Scientist: What is the target, and where does the antibody sit on it?

Colleague: It is the THUMP domain of a probable tRNA sulfurtransferase from Acholeplasma laidlawii. The antibody Fv covers a mostly helical patch and an adjoining loop. All structures and outcomes here come from comparing computed models, and none is measured.

Scientist: The target sequence is: DEVIKQLGYVSGIHSFSYIYKTTKDIESIAQLAKEVIQKEVKLPTTFKIETKRTDKNYPLKSLEISQKVASLVLPSFDGLKVEVRNPETVLDIELRSEGTYIYVGK

The starting antibody is: VH: QVELVQSGAEVKKPGESLKISCKGSGYKSKIDLEGWVRQAPGKGLEWMGIIDVDFGNSRYSPSFQGQVTISADKSISTAYLQWSSLKASDTAMYYCARILVEDDDLSFLYWGQGTLVTVSS VL: DIALTQPASVSGSPGQSITISCTGTSSDKGGKFIGSWYQQHPGKAPKLMIYEVSKRPSGVSNRFSGSKSGNTASLTISGLQAEDEADYYCSSLDYYIARYVFGGGTKLTVL

Here is the predicted structure of the unmutated complex.
């Protein structure tokens, strides 16, 4: 599995975020999500996973992707608590036709 | 071929410690999540908790939090269930179970053969 | 918490069809109910019979089928045979706490 680190800029703000890329299967997405959390998230935190799916032929809906990935990630980190409405940390998943992008939204 | 092999049956007295094991093999999965399930004699299945073998962190069902320790040694693909002080009510069959990811479905378990723990004075 | 309720027992005669129900609480508490069914013969580990509500793993007889309506999952065994006599458990995964919940089990007797 390939992990590609990229630096991006938010328009009008001089900040940086790392964007990570993997394949579109749930297991690969969850594995990369765990690595991203380990590298970039200070624990403990409340968090949620938000998924945007631009590949409309993908068999799972955005919420299903978020739920399945969360269930594989939560056992790895006892400092994570799911908070849907006002999370301290958002892990963003963008599933496209060419692959899946994961990053921490602040 | 996925295989989960558990350690042998144990006969213990109240107050003694115990650590039982579950060794996995045959996986090609990137994720190694191992759970433990209790079945008291004549009773149903109870989920105890889970560990990510690679990361070493555990989560427990509320009724088992503080009652047992789930741990792992990733170098030998082995998960453990441990008691510091056994009670007679711990008498049960204990199964390890691996969460399998197949066709992006993670709603089912693959089971070890079970380890019978008998705690009696 | 998700709770799964099954009848304590069901019975049927060889060749008949029987259905075992599993009713859960609402899935709005952080997860979606997704039904799997396990068969357990005395002294043996549970065996997966149905996953993702209605899918059958390789090697499981097509006499076993699963379905769902609302918060109730059903396991149907057609052409009942003596070896089907066992305990049957439904389960659900709570996606947001990564916890499996099992029903209380249903003892199937083949008369």

What holds them together?

Colleague: With each chain numbered sequentially, heavy S29, K30 and I31 in CDR-H1 hydrogen-bond to target E27. In CDR-H2, heavy D52 forms a salt bridge with target K34, while heavy N57 and R59 bond to the backbone around target S76. Aliphatic side chains cover target L72 and P75, and light Y95 and Y96 in CDR-L3 reach target Q67 and V82, respectively.

Scientist: Each trial builds on the best design so far. What does heavy I31F/I99K do?

Colleague: Predicted binding is far weaker. Heavy I31 originally rests against target E27 and L72, while heavy I99 in CDR-H3 has no steady contact. The new pose is too uncertain to show which change is responsible.

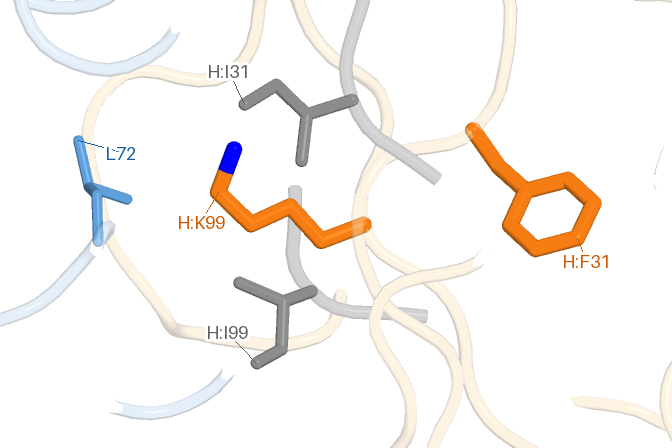
Heavy I31F/I99K with target L72, showing old side chains in gray, new ones in orange and the target in blue. Here and below, any dashes link polar atoms that lie close in one sampled model; the discussion ignores those that don't recur across predictions.

Scientist: And heavy N57W with light I97V?

Colleague: That ranks far worse. Tryptophan lacks the small amide that heavy N57 offers the backbone of target S76, and light I97 has no lasting contact to lose. That suggests the tryptophan is at fault, though no reliable pose confirms it.

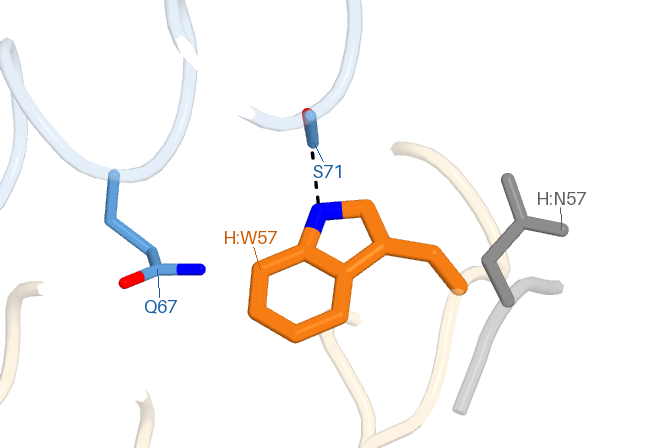
Heavy N57W with target Q67 and S71.

Scientist: What about heavy I31R/L33W/I50Q/S58K?

Colleague: Computed binding drops sharply, and the placement is uncertain. Heavy I31, L33 and I50 form a hydrophobic cover over target L72 and P75, which added charge, bulk and polarity may disrupt. Heavy S58 only grazes the target to begin with.

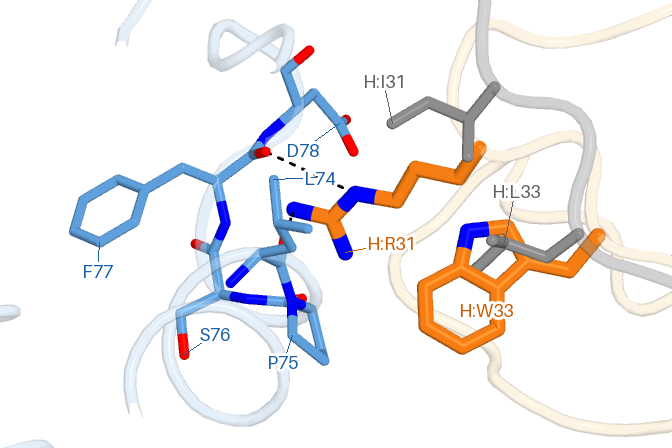
Heavy I31R/L33W with target L74 through D78.

Scientist: How does heavy I31F fare with light Y96N?

Colleague: It ranks much lower. Light Y96 lays its ring against target V82, a nonpolar contact that the shorter, polar asparagine would probably lose. Without a trustworthy pose, the effect of the phenylalanine stays unclear.

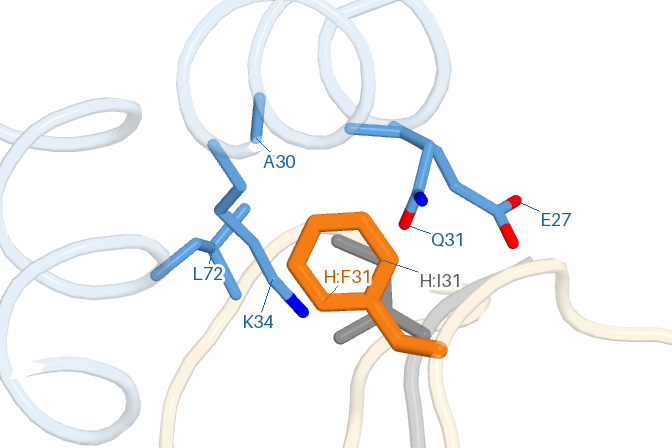
Heavy I31F with target E27, A30, Q31, K34 and L72.

Scientist: What comes of heavy V53L/N57V?

Colleague: Predicted binding is weaker. Heavy V57 touches target S76 and D78, but its side chain cannot hydrogen-bond, and the bond to the target backbone goes. Heavy position 53 has no steady contact either way. Despite new packing elsewhere, heavy I31 and L33 also lose target L72, which may add to the cost.

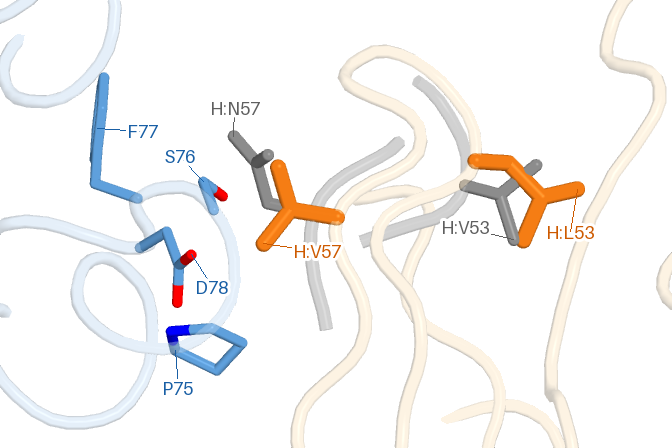
Heavy V53L/N57V with target P75 through D78.

Scientist: And heavy N57K/L106D?

Colleague: The design ranks far lower, with no dependable pose. Heavy L106 in CDR-H3 originally lies against target K68 and L72. Aspartate might suit the lysine, but burying its charge beside leucine is probably costly, and the amide of heavy N57 is gone too.

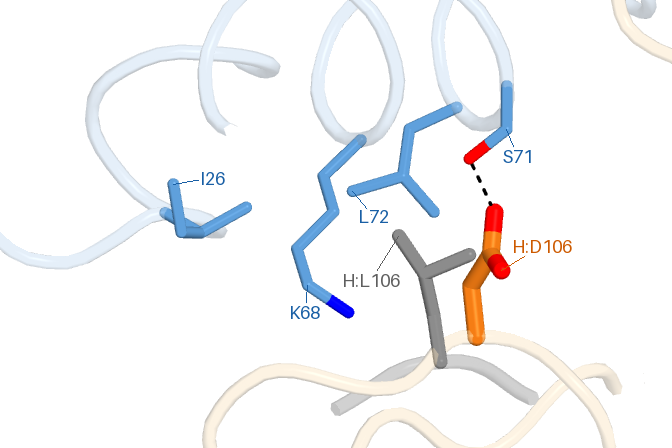
Heavy L106D with target I26, K68, S71 and L72.

Scientist: What happens with heavy I31L/R59D?

Colleague: Computed binding goes down steeply. Heavy R59 donates hydrogen bonds to the backbone of target L74, F77 and L80, which aspartate cannot do. That seems more disruptive than the mild change to leucine, but the new geometry is unreliable.

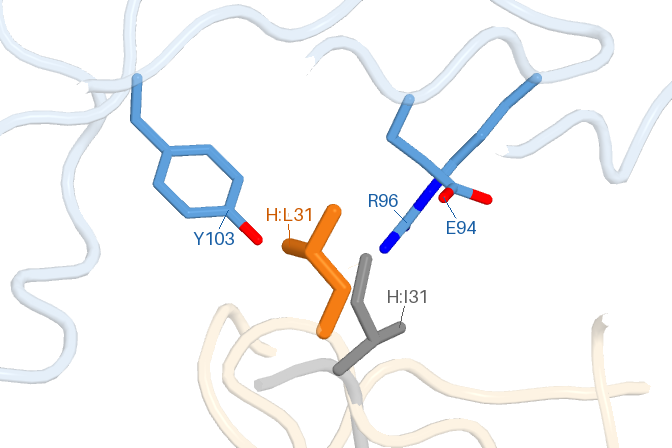
Heavy I31L with target E94, R96 and Y103.

Scientist: How about heavy K30T/L33F/N57V with light Y96N?

Colleague: This ranks much worse. The changes disturb residues that meet target E27, L72, S76 and V82, right across the site. No convincing pose emerges, so their effects cannot be separated.

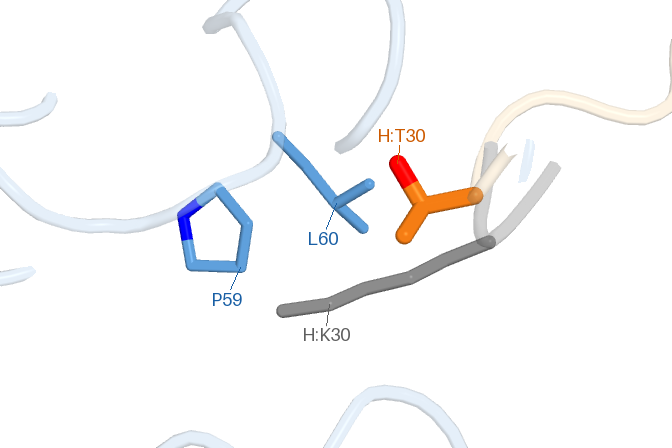
Heavy K30T with target P59 and L60.

Scientist: What does light Y95N/A98V give?

Colleague: Weaker predicted binding. Light Y95 spans target Q67, K68 and S71, whereas asparagine keeps only the serine. Light V98 reaches target L74 as well as P75, but heavy R59 loses some backbone bonds. Those losses plausibly outweigh the added packing.

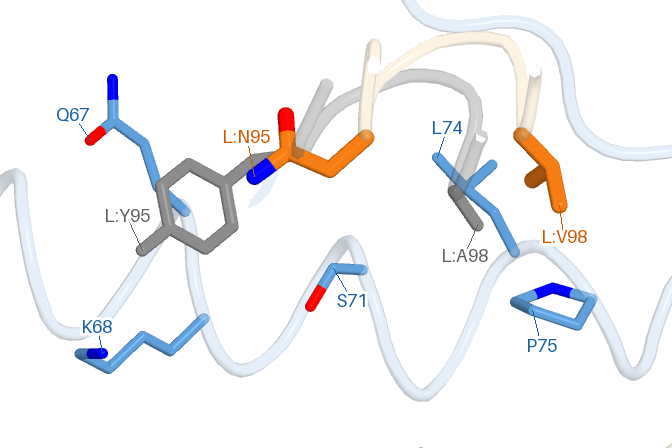
Light Y95N/A98V with target Q67, K68, S71, L74 and P75.

Scientist: And heavy I31R/R59I?

Colleague: It ranks far worse. A charge replaces the hydrophobic partner of target L72, and isoleucine cannot reproduce the hydrogen bonds of heavy R59. Either could matter, and the pose is too doubtful to decide.

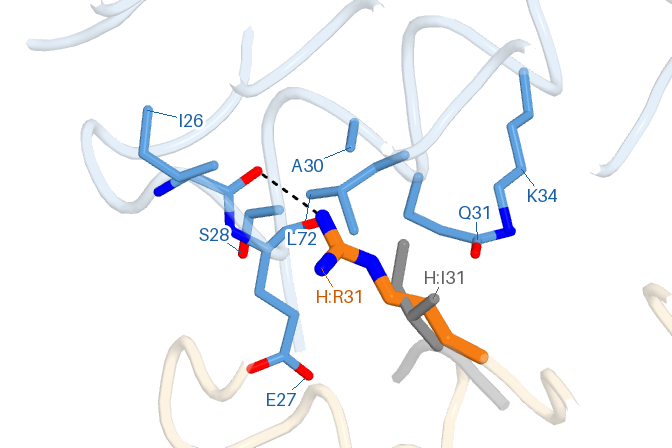
Heavy I31R with target E27, Q31, K34 and L72.

Scientist: What about heavy K30H/I31N/N57F with light Y96M?

Colleague: Predicted binding is much weaker, so the starting design remains the best design so far. Hydrophobic cover for target L72, the bond to target S76 and the ring against target V82 are all at risk, although the new contacts cannot be trusted.

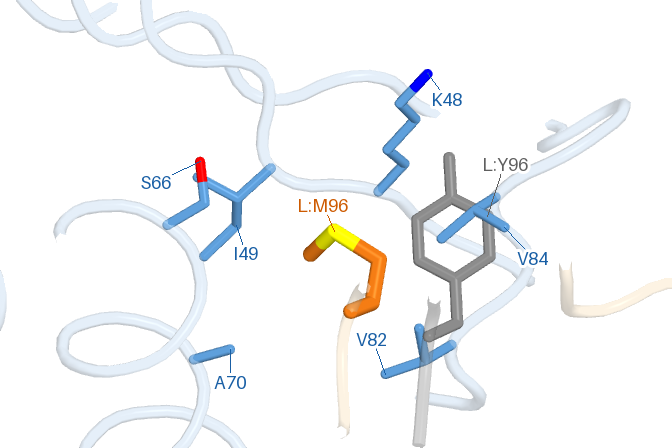
Light Y96M with target A70, V82 and V84.

Scientist: How does heavy I31F/D104G with light K32F/A98V do?

Colleague: It ranks better, and all four changes carry forward. Heavy F31 loses the backbone bond to target E27 but keeps the isoleucine's packing partners and adds target A30, Q31 and K34. Light V98 again adds target L74. Heavy G104 gives up the aspartate's bonds to target I26 and K68, while heavy D103 picks up that lysine through its backbone. Light position 32 has no steady contact before or after.

Broader nonpolar packing may explain the gain. However, heavy I31F and light A98V also appear in lower-ranked designs, so any benefit seems to depend on the accompanying changes.

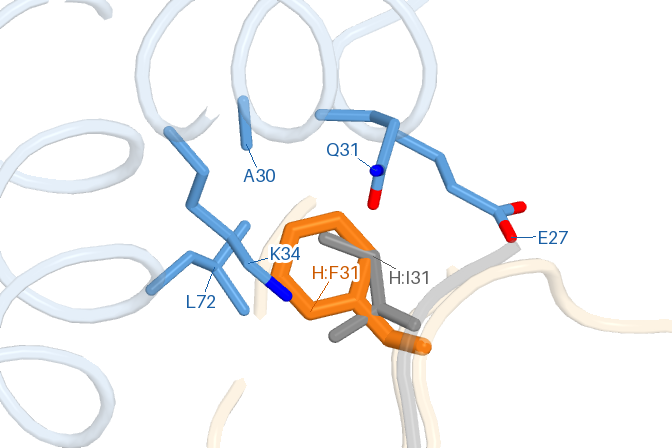
Heavy I31F with target E27, A30, Q31, K34 and L72.

Scientist: On that design, what does heavy K30T/N57V do?

Colleague: Computed binding goes down. Heavy T30 keeps the lysine's contacts and adds a hydrogen bond to target E27. Heavy V57, however, loses the bonds that asparagine here makes to target P75 and D78. As in the heavy V53L/N57V trial, the missing amide is a likely cause.

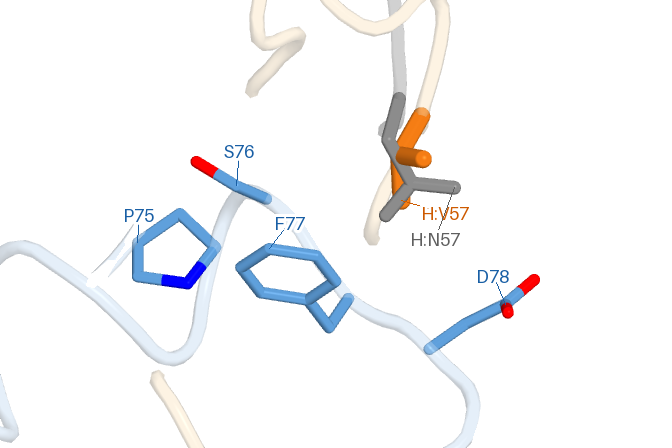
Heavy N57V with target P75 through D78.

Scientist: And heavy K28T with light G31S?

Colleague: This ranks higher and becomes the best design so far. Heavy position 28 makes no steady contact in either form, and light S31 in CDR-L1 only brushes target Q67. Elsewhere, heavy R59 gains packing with target L74 and light V98 with target S71, while heavy N57 loses some contacts. These shifts do not clearly explain the result.

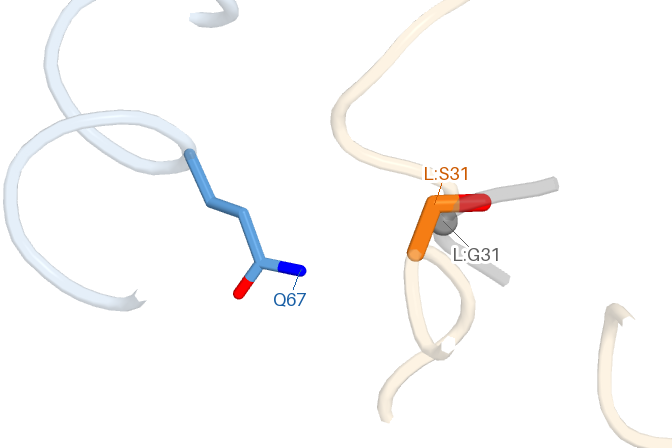
Light G31S with target Q67.

Scientist: What follows from heavy S29Y with light L93Q?

Colleague: Predicted binding is stronger, and both changes stay. The hydrogen bond from heavy S29 to target E27 goes, as does the faint contact of light L93 with target S71, and neither replacement steadily engages the target. Light Y95 gains a backbone-to-backbone bond with target S71, so the benefit may be indirect.

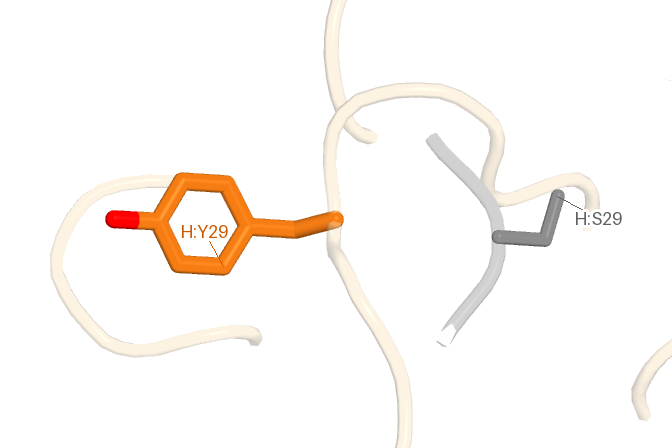
Heavy S29Y, with no target residue close enough to draw.

Scientist: Which design is best overall?

Colleague: The one carrying heavy K28T/S29Y/I31F/D104G and light G31S/K32F/L93Q/A98V. It ranks far better than the start, and its predicted interface is confident. Its sequence is: VH: QVELVQSGAEVKKPGESLKISCKGSGYTYKFDLEGWVRQAPGKGLEWMGIIDVDFGNSRYSPSFQGQVTISADKSISTAYLQWSSLKASDTAMYYCARILVEDGDLSFLYWGQGTLVTVSS VL: DIALTQPASVSGSPGQSITISCTGTSSDKGSFFIGSWYQQHPGKAPKLMIYEVSKRPSGVSNRFSGSKSGNTASLTISGLQAEDEADYYCSSQDYYIVRYVFGGGTKLTVL

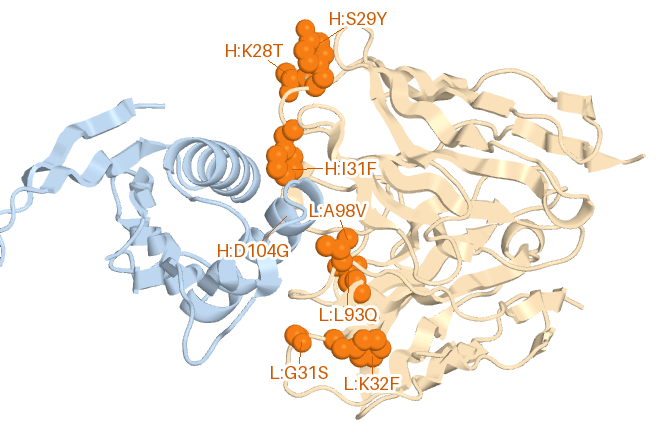
The whole final complex, with the target pale blue, the antibody pale orange and the changed side chains as orange spheres.

Scientist: So what does this target want from a binder?

Colleague: The predictions favor nonpolar cover for the helices: aromatic rings at heavy F31 and F55 around target K34, and aliphatic heavy L33, heavy L106 and light V98 over target L72, L74 and P75. They favor keeping light Y95 and Y96 along target Q67, S71 and V82.

They also favor hydrogen-bond donors at heavy N57 and R59 for the target backbone from L74 to F77. Matching charges complete the interface, with heavy D52 facing target K34, heavy R59 facing target D78 and light E52 facing target K68.

The predictions argue against replacing heavy N57, heavy R59 or either of those light tyrosines, and against polar or charged side chains at heavy positions 31 and 106. Every such design ranks lower, though each carries several changes, so the role of any single position remains an inference.